One nanobody against an NAD(P)-binding domain protein, mutation by mutation

The target is an NAD(P)-binding domain-containing protein from Sporidiobolaceae, and the binder is a nanobody.

Target sequence: MSLPRLVIVGGSGRVAVKFTHTASSHFAIDSLVRNKDHFDAISKAGATPKLLSLEDASVEELARDFNGADAVLFAAGAGGKGGKERTVKVDQDGAIKVFDALESLSGPKPYLVLVGALDTRDLSKPAPAHYTEEDKEASKKAHDAIGAYYDAKLVADQNLSKRTSFPWTVLRPGHLLDDSAKGRVELGVTHMGGVTRDDVASTLLALFRLSPEQREQVRGRALDLVQGSDRDMPVDEAVKQALGSGESSL
Starting nanobody, the first parent sequence: QVQLQESGGGLVQAGGSLRLSCTVSGRTFDNLVLGWFRQAAGKGREFVAAMIAPFGSTYHTDSVKGRFTISKDSAKNTMYLQMNSLKPEDTAVYYCAHIEYFDFDNLDAGDVNWGQGTQVTVSS

The predicted pose of the binder on its target:
């Protein structure tokens, strides 16, 4: 009768709260947040809130929160107010701290999903071979506009890519849309595009509900998530197709 | 460095409309994240709307959704805020902004470069 336990790092974000609503019937969720003002919304979504400042938390504190968990969702972001400096402390260093905490566990390791971003890449290298000229132009404009955001995500992704001691997947949504859920997505190695927050939440749930055998097929991979093309399919079908493809945007 | 010039503020009766304009120079308009903030007397600046010009994506705070619309004319390097169904609580100095860091999930901005502001006053 007990649900598997899932811990959310950065549980107050809009995607994280939407995930909590849809996931709370499948997981016992502990939601780590920086500010008590979010406790009521998190509780109403079906999770147990806990106060934790990722900036200030030690590896040991995080390890205690993760101990015995079946899964961890990293959905933390700096927010805008701290600017570039806080982005490094939260999106980069905070993520790495979570990875260190997971690595330090002596018992069974939870499955980590890291929420990254579509088109997180080293610009000194050629654009991905599948990018059209339209993709390359959109990529260049986006990195010009918000390069510091991408840089922090890249450092976190590169650090995680070297870790083999726990199972993990990076989900890379495109730009977030304010629309209602569409129920259909493209998942894997994609073009530039956007996706609704509800569809990100549904995809996260589908990943966390994979069997251990299925998780091995996405272990160590980064998966782009977009919608709006002929390649869109129902979320569960998109996840199954991604399992078989072996593709990674890392 | 991005330079911002607001215009279009003024006095309007409740229920009325205004359109704010922001002319942008110094960088390529379509490579920016741009927005509108406002500051009522005695309060901090608050987010109103933003646009990711490269994607054409727009975002509005809940209190103005359905009433305010952010838009652009890239040929004129101009961003607009169309404000309809104005209420006395919309009275504020409105700032055009270049946003160097935007949290697209939570609609929160940092490293903001401000224009000088334009006063909007909504009489009851």
């Amino acid at each position: 009768m007990s649900l598997p336990r899932l811990v959310i790092v950065g549980g107050s974000g809009r995607v994280a709260v939407k995930f909590t609503h849809t996931a709370s019937s499948h997981f016992a969720i502990d939601s780590l947040v920086r500010n008590k003002d979010h406790f009521d919304a998190i509780s109403k979504a079906g999770a147990t809130p806990k106060l934790l400042s990722l900036e200030d938390a030690s590896v040991e504190e995080l390890a205690r929160d993760f101990n015995g968990a079946d899964a961890v969702l990293f959905a933390a972001g700096a927010g805008g107010k701290g600017g570039k400096e806080r982005t490094v402390k939260v999106d980069q260093d905070g993520a790495i701290k979570v990875f260190d905490a997971l690595e330090s566990l002596s018992g069974p390791k939870p499955y980590l999903v890291l929420v990254g971003a579509l088109d997180t890449r080293d610009l000194s290298k050629p654009a991905p071979a599948h990018y059209t000229e339209e993709d390359k132009e959109a990529s260049k404009k986006a990195h010009d506009a918000i390069g510091a955001y991408y840089d922090a995500k890249l450092v976190a992704d590169q650090n995680l890519s070297k870790r083999t001691s726990f199972p993990w997947t990076v989900l890379r949504p495109g730009h977030l849309l304010d629309d209602s859920a569409k129920g259909r997505v493209e998942l894997g190695v994609t073009h530039m595009g956007g996706v609704t927050r509800d569809d990100v939440a549904s995809t996260l749930l589908a990943l966390f509900r994979l069997s251990p055998e299925q998780r091995e097929q996405v272990r160590g991979r980064a998966l782009d998530l977009v919608q709006g093309s002929d390649r869109d399919m129902p979320v569960d079908e998109a996840v199954k197709q991604a399992l078989g493809s072996g593709e990674s945007s890392l | 460095q991005v330079q911002l010039q607001e215009s279009g503020g003024g006095l309007v009766q409740a229920g009325g409309s205004l359109r704010l304009s922001c002319t942008v120079s110094g960088r390529t308009f379509d490579n920016l994240v741009l927005g509108w903030f406002r500051q009522a007397a005695g309060k901090g600046r608050e987010f109103v709307a933003a646009m990711i010009a490269p994607f054409g994506s727009t975002y509005h705070t809940d209190s103005v959704k359905g009433r305010f619309t952010i838009s652009k004319d890239s040929a004129k390097n101009t961003m607009y805020l169309q404000m309809n169904s104005l209420k006395p609580e919309d009275t504020a100095v409105y700032y055009c902004a270049h946003i160097e860091y935007f949290d697209f999930d939570n609609l929160d901005a940092g490293d903001v470069n401000w224009g000088q502001g334009t006063q909007v006053t909504v009489s009851s």

Every structure and every verdict on binding below comes from computation, not from a laboratory measurement. Residues are numbered sequentially along each chain as shown.

May I ask you to tell me whether the D105Y variant binds the target less or more avidly than the parent sequence? Prediction: Less avidly, by a wide margin. D105 sits in CDR3, where its side chain forms a salt bridge with the target's R197 and hydrogen bonds to the backbone of the target's R14 and V15. Y105 packs on the target's V15, V115 and L176, but the link to R197 is gone. Tyrosine carries no negative charge to pair with that arginine, which probably costs more than the new packing returns. The parent stays unchanged.

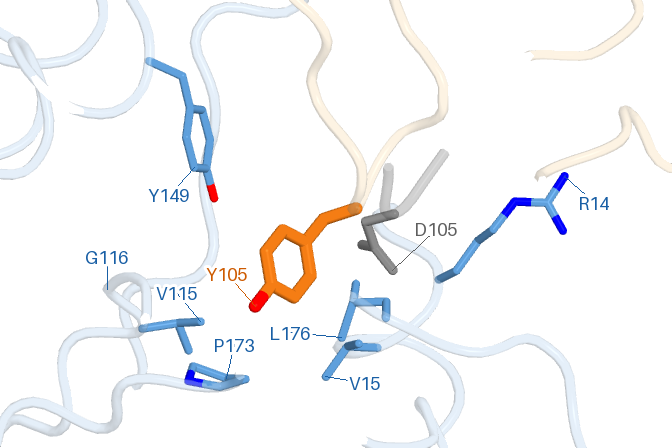
Close-up of D105Y, with the old side chain in gray, the new one in orange and target residues, including R14, V15, V115 and L176, in blue. Here and below, any dashes link polar atoms that lie close in one sampled model; the discussion ignores those that don't recur across predictions.

Would swapping the parent sequence for the Y59P+Y101E variant improve our hit against the target? Prediction: No, a serious setback. In the parent, CDR2's Y59 hydrogen-bonds to the backbone of the target's L176, while CDR3's Y101 packs on G79, G80, T87 and Y149 and hydrogen-bonds to D91, all on the target. The model can't place the variant reliably, so there are no new contacts to read. Glutamate would bring a negative charge near the acidic D91, a plausible problem, but the two mutations can't be judged separately. The parent stays.

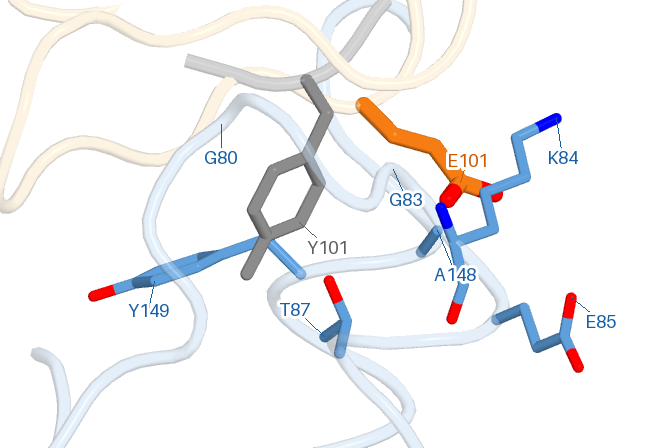
Close-up of Y101E, laid onto the earlier design's pose, with target residues including G80, K84, T87 and Y149.

Is the D105S+G110R variant a weaker or stronger partner for the target? Prediction: Much weaker, it appears. Both positions are in CDR3. D105 has the salt bridge and hydrogen bonds already described, and G110 makes a backbone-to-backbone hydrogen bond with the target's G80. No trustworthy placement emerges for the variant. Serine is polar but uncharged, so it can't replace the salt bridge to R197; how much the arginine contributes to the loss is unknown. The parent stays.

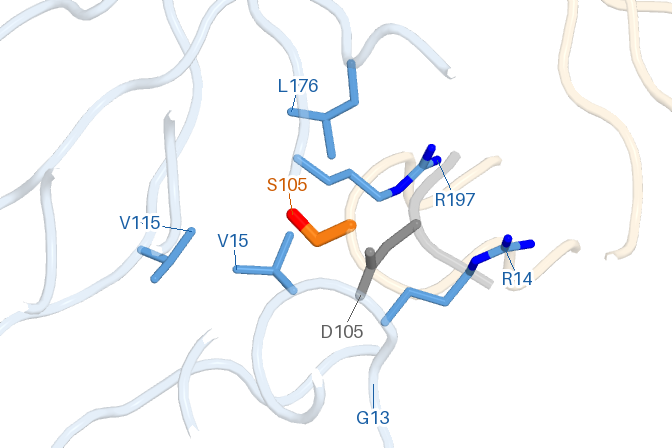
Close-up of D105S, with target residues including R14, V15, L176 and R197.

Should N31S be considered a gain-of-binding variant? Prediction: Yes, it gains binding, by a clear step. N31, in CDR1, packs on the target's K141. S31 makes only slight contact with K141, D144 and A145. Meanwhile the binder's neighboring D30 now packs on K141, and its F55 reaches the target's M192. The smaller serine may leave room for D30, whose negative charge suits the lysine. N31S is carried forward into the new parent sequence.

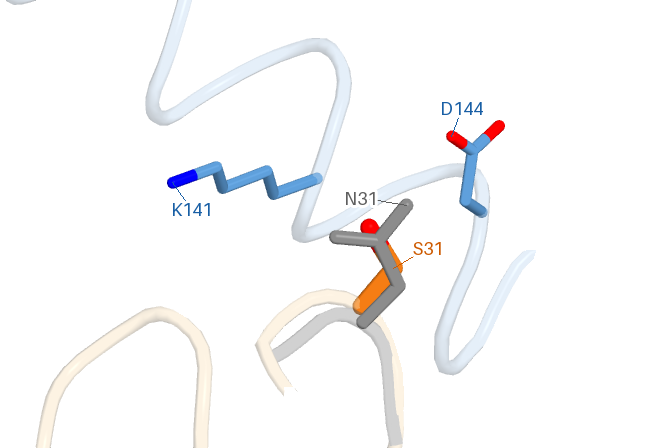
Close-up of N31S, with target residues K141 and D144.

Does the Y59V+G110R variant bind the target more tightly than the parent sequence does? Prediction: No, about as tightly. V59 gives up the hydrogen bond to the backbone of L176 and packs on the target's R14 instead. R110 replaces a glycine that made only light contact, and its side chain hydrogen-bonds to T87 and to the backbone of the target's G79, G80 and G82. Elsewhere, F55 loses M192 and F104 loses I146. The arginine's new bonds may offset these losses, though the pair leaves that untested. The N31S parent stays.

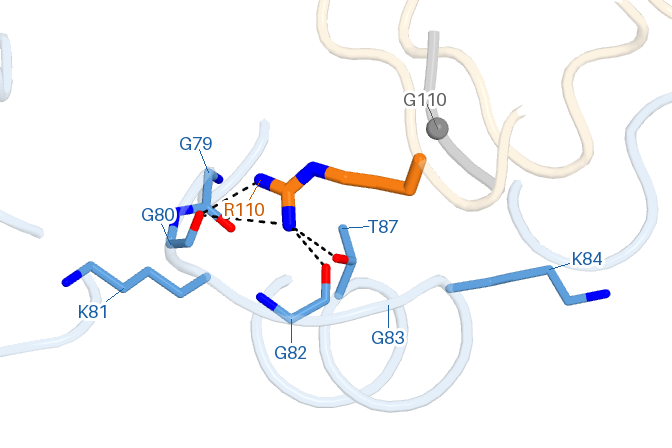
Close-up of G110R, with target residues including G79, G80, G82 and T87.

May I ask you to tell me whether the L32M+D105Y variant binds the target less or more avidly than the parent sequence? Prediction: Less avidly, a clear loss. In CDR1, M32 grazes the target's A145 just as L32 did. In CDR3, Y105 again packs on V15, V115 and L176 while losing the salt bridge to R197, the same exchange seen when D105Y was tried alone. The missing negative charge is again the likeliest reason, and the methionine shows no contact that would compensate. The parent stays.

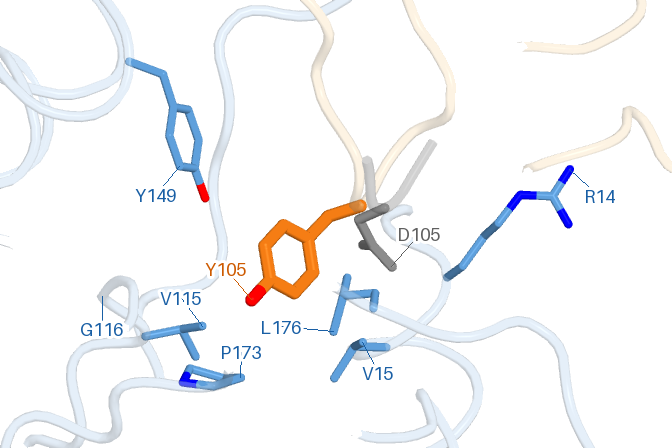
Close-up of D105Y, with target residues including R14, V15, V115 and L176.

Would swapping the parent sequence for the P54V+D108E variant improve our hit against the target? Prediction: Yes, a clear improvement. In CDR2, P54 packs on the target's K141, A142 and A145; V54 keeps the first two and exchanges A145 for A138. In CDR3, E108 keeps the side-chain hydrogen bond to the backbone of G80 that D108 made, but not the packing there. The binder's D30 also forms a salt bridge with K141. Valine's nonpolar side chain suits the target's alanines, though the gain belongs to the pair as tested. Both mutations are carried forward.

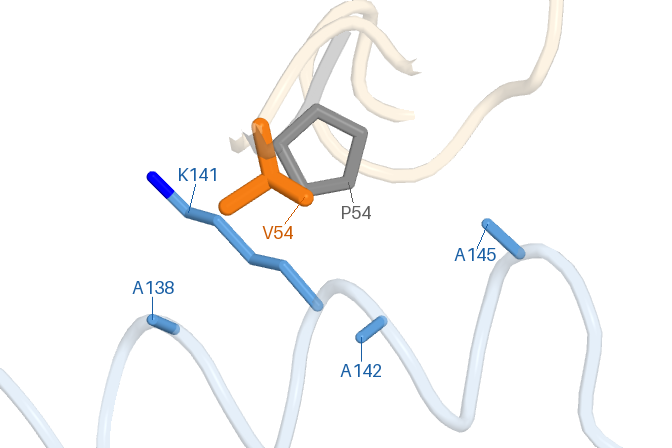
Close-up of P54V, with target residues A138, K141, A142 and A145.

Is the D30N variant a weaker or stronger partner for the target? Prediction: Much weaker, it appears. D30, in CDR1, packs on the target's K141 and forms a salt bridge with it. N30 only grazes that lysine. The binder's R27 also loses its hydrogen bond to the backbone of D144, and V54 loses A138. Asparagine is close to aspartate in size but has no charge, so the lost attraction to K141 is the natural suspect. The parent stays.

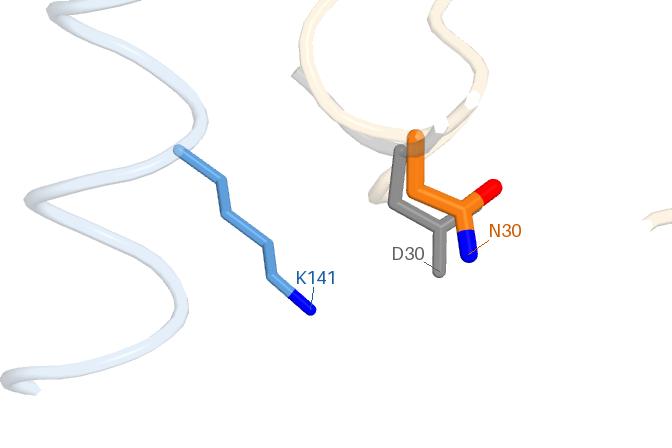
Close-up of D30N, with target residue K141.

Should D111E be considered a gain-of-binding variant? Prediction: No, binding is neutral. D111, in CDR3, packs on the target's G83 and K84 and hydrogen-bonds to the backbone of K84. E111 keeps only a light touch on G83. On contacts alone a loss would be expected, so they don't explain the even result; the retained negative charge near K84 may help. The parent stays.

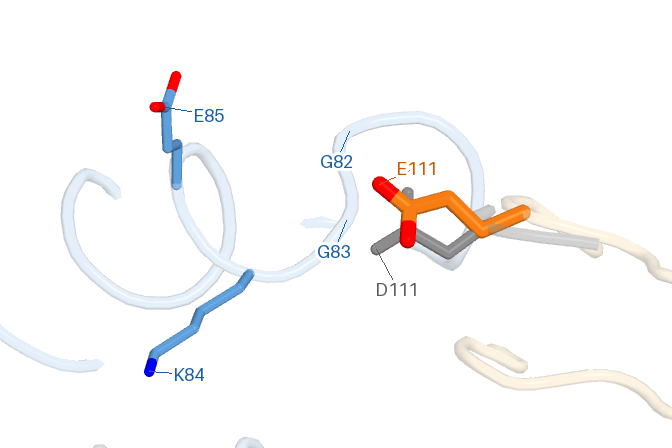
Close-up of D111E, with target residues G82, G83, K84 and E85.

Does the I52F+D103N variant bind the target more tightly than the parent sequence does? Prediction: Yes, clearly more tightly. In CDR2, I52 merely grazes the target's H175, whereas F52 packs on A142, I146 and H175. In CDR3, D103 packs on A78, and N103 instead hydrogen-bonds through its side chain to the backbone of A78. There are costs: D30 loses its salt bridge with K141, and F104 its packing on I146. The larger aromatic ring probably covers more of the target's nonpolar surface, but the mutations were not tested apart. Both are carried forward.

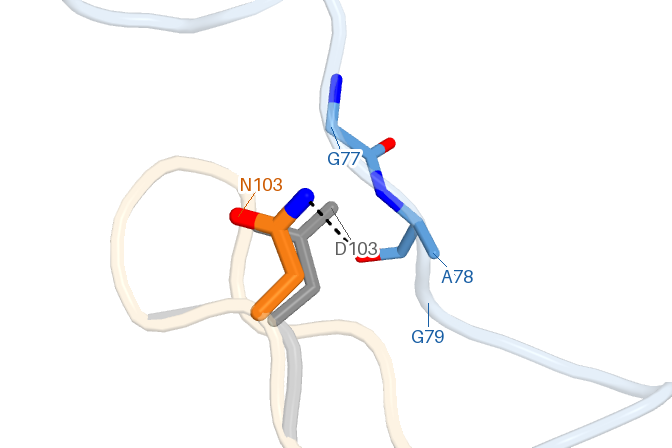
Close-up of D103N, with target residues G77, A78 and G79.

May I ask you to tell me whether the F55I+L107W variant binds the target less or more avidly than the parent sequence? Prediction: Less avidly, and far so. F55, in CDR2, packs on the target's A142, H175 and M192; L107, in CDR3, packs on R14. The variant has no dependable modelled position. Isoleucine lacks the aromatic ring that phenylalanine sets against H175 and M192, a possible reason, but the much bulkier tryptophan may matter equally. The parent stays.

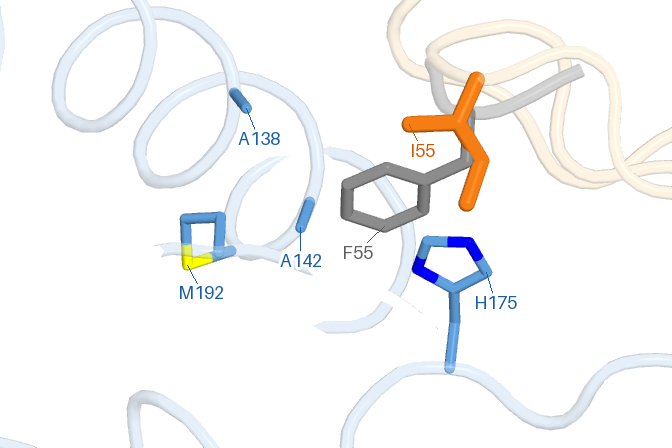
Close-up of F55I, laid onto the earlier design's pose, with target residues A138, A142, H175 and M192.

Would swapping the parent sequence for the V33Y variant improve our hit against the target? Prediction: No, a large setback. V33, in CDR1, lightly touches the target's A145 and I146, and Y33 touches only A145. The larger changes are nearby: the binder's F52 loses its packing on I146 and H175, and R27 loses its hydrogen bond to the backbone of D144. New contacts from F55 to A138 and from S57 to H175 don't make up for this. Tyrosine's extra bulk may disturb its neighbors. The parent stays.

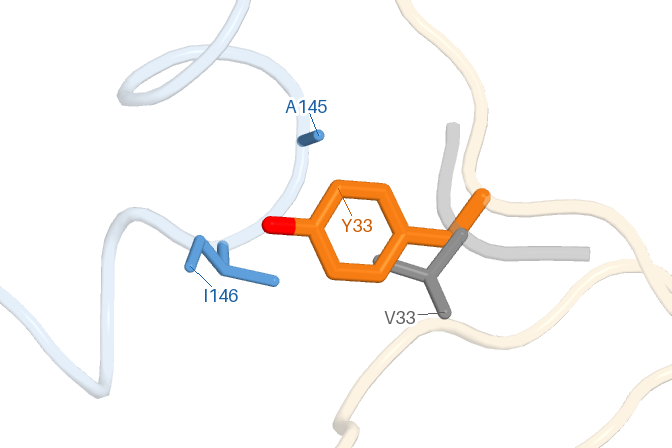
Close-up of V33Y, with target residues A145 and I146.

Is the V54I+Y59L variant a weaker or stronger partner for the target? Prediction: Much weaker, it appears. Both mutations are in CDR2. I54 still packs on the target's K141 and A142 but loses A138. L59 can't make tyrosine's side-chain hydrogen bond to the backbone of L176, and only brushes D178. That lost bond may contribute, but it isn't the whole story, since Y59V+G110R lost it too and came out even. The binder's D30 also stops packing on K141, and F52 on A142. The parent stays.

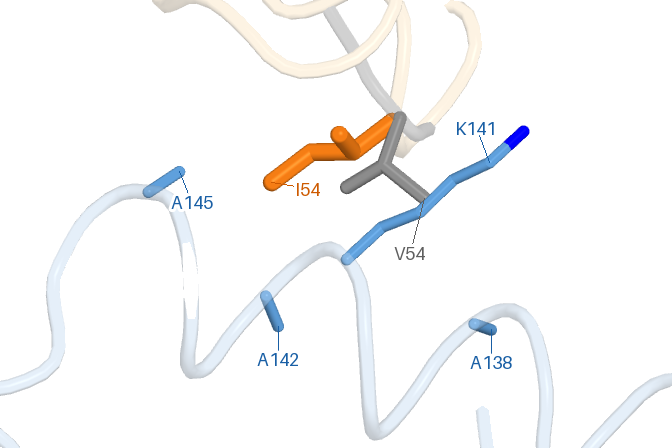
Close-up of V54I, with target residues A138, K141, A142 and A145.

Should F52D+Y101D be considered a gain-of-binding variant? Prediction: No, it loses binding heavily. F52 packs on the target's A142, I146 and H175, and Y101, in CDR3, now packs on G83, K84 and A148. With both replaced, the model offers no reliable placement. Aspartate is small and charged, a poor substitute for an aromatic ring against largely nonpolar surface, though the share of each mutation is unknown. The parent stays.

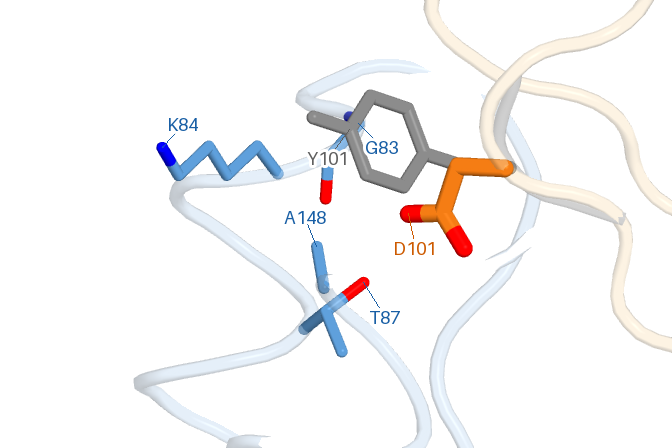
Close-up of Y101D, laid onto the earlier design's pose, with target residues G83, K84, T87 and A148.

Does the D30E variant bind the target more tightly than the parent sequence does? Prediction: No, just about as tightly. E30 keeps D30's packing on the target's K141 and adds a salt bridge to it. F55 also gains A138, and F104 gains I146. Keeping the negative charge probably explains why nothing is lost, in contrast to D30N; why the added contacts bring no advantage is unclear. The parent stays.

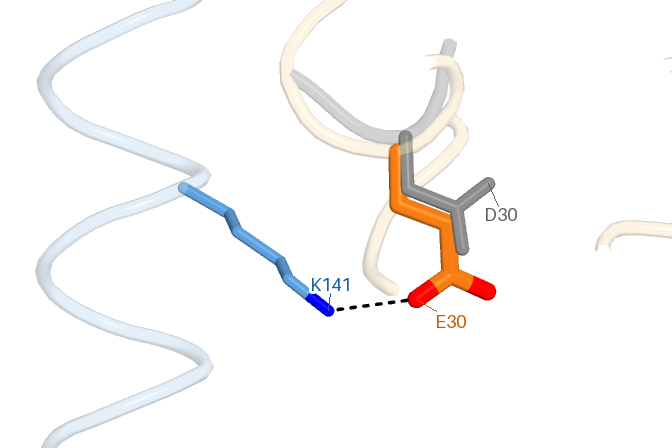
Close-up of D30E, with target residue K141.

May I ask you to tell me whether the F55R+N106R variant binds the target less or more avidly than the parent sequence? Prediction: Less avidly, by a wide margin. F55 packs on the target's A142, H175 and M192, while N106, in CDR3, lightly touches G13 and R14. Neither arginine can be placed with confidence. R106 would bring a positive charge close to the target's own R14, a likely source of repulsion, but losing F55's ring could be just as costly. The parent stays.

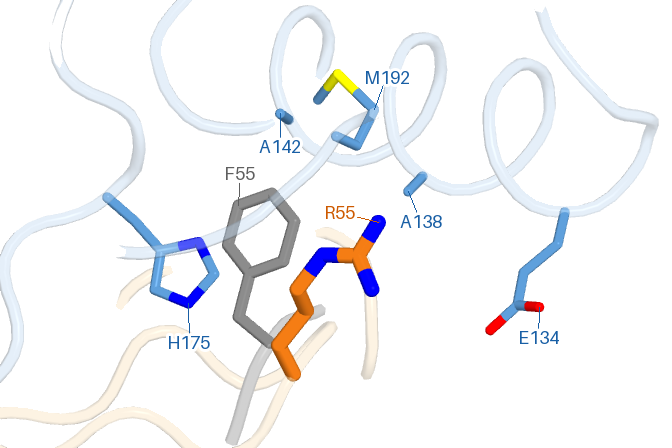
Close-up of F55R, laid onto the earlier design's pose, with target residues including A138, A142, H175 and M192.

Would swapping the parent sequence for the N103I+D105G variant improve our hit against the target? Prediction: No, a severe setback. N103 hydrogen-bonds to the backbone of the target's A78, and D105 holds R197 by a salt bridge while also bonding to the backbone of R14 and V15. The variant yields no pose worth interpreting. Neither isoleucine nor glycine has a side chain able to make these polar contacts, which fits the loss without dividing the blame. The parent stays.

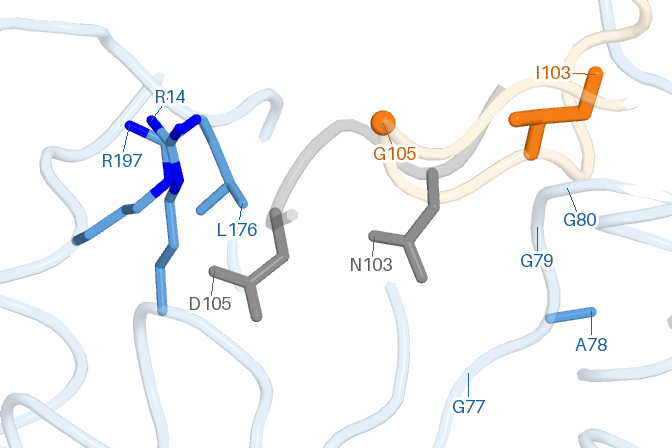
Close-up of N103I and D105G, laid onto the earlier design's pose, with target residues including R14, A78, L176 and R197.

The best design overall is therefore the parent from the I52F+D103N step, carrying N31S, P54V, D108E, I52F and D103N. It is predicted to bind far better than the starting nanobody.

Final nanobody: QVQLQESGGGLVQAGGSLRLSCTVSGRTFDSLVLGWFRQAAGKGREFVAAMFAVFGSTYHTDSVKGRFTISKDSAKNTMYLQMNSLKPEDTAVYYCAHIEYFNFDNLEAGDVNWGQGTQVTVSS

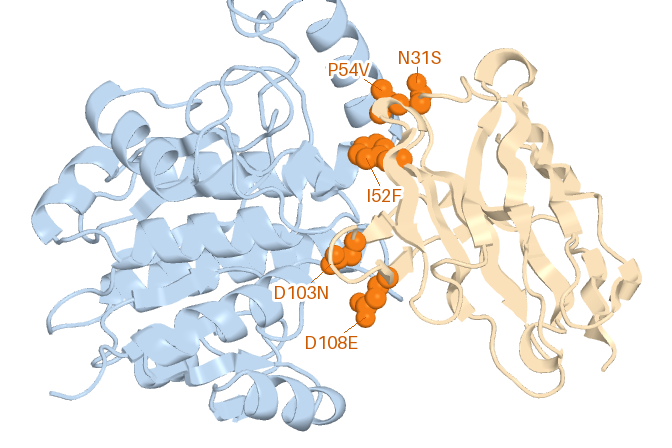
The whole final complex, with the target in pale blue, the binder in pale orange and the side chains that differ from the start as orange spheres.

What does this target want from a binder? The predictions favor negative charge at two places. Position 105 should stay aspartate, facing the target's R197, R14 and V15: tyrosine fails there alone, and serine and glycine fail in pairs. Position 30 should be acidic, facing K141: glutamate matches aspartate, while asparagine loses heavily.

Between them, CDR2 favors nonpolar side chains against the target's A138, A142, I146, H175 and M192. Phenylalanine at 52 and valine at 54 each arrived in an improving pair, and phenylalanine at 55 is best kept, since both pairs that replaced it did badly. At 101 an aromatic residue looks safer than an acid, again on paired evidence. At 103, asparagine suits the backbone of A78.

Small residues are favored in CDR1: serine at 31, and valine rather than tyrosine at 33. Positions 59 and 110 are less settled, because Y59V+G110R broke even while other pairs touching them failed. Position 111 accepts aspartate or glutamate. The main things to avoid are removing the acids at 30 and 105, adding bulk at 33, and, more tentatively, placing charge where F52 and F55 pack or positive charge beside the target's R14.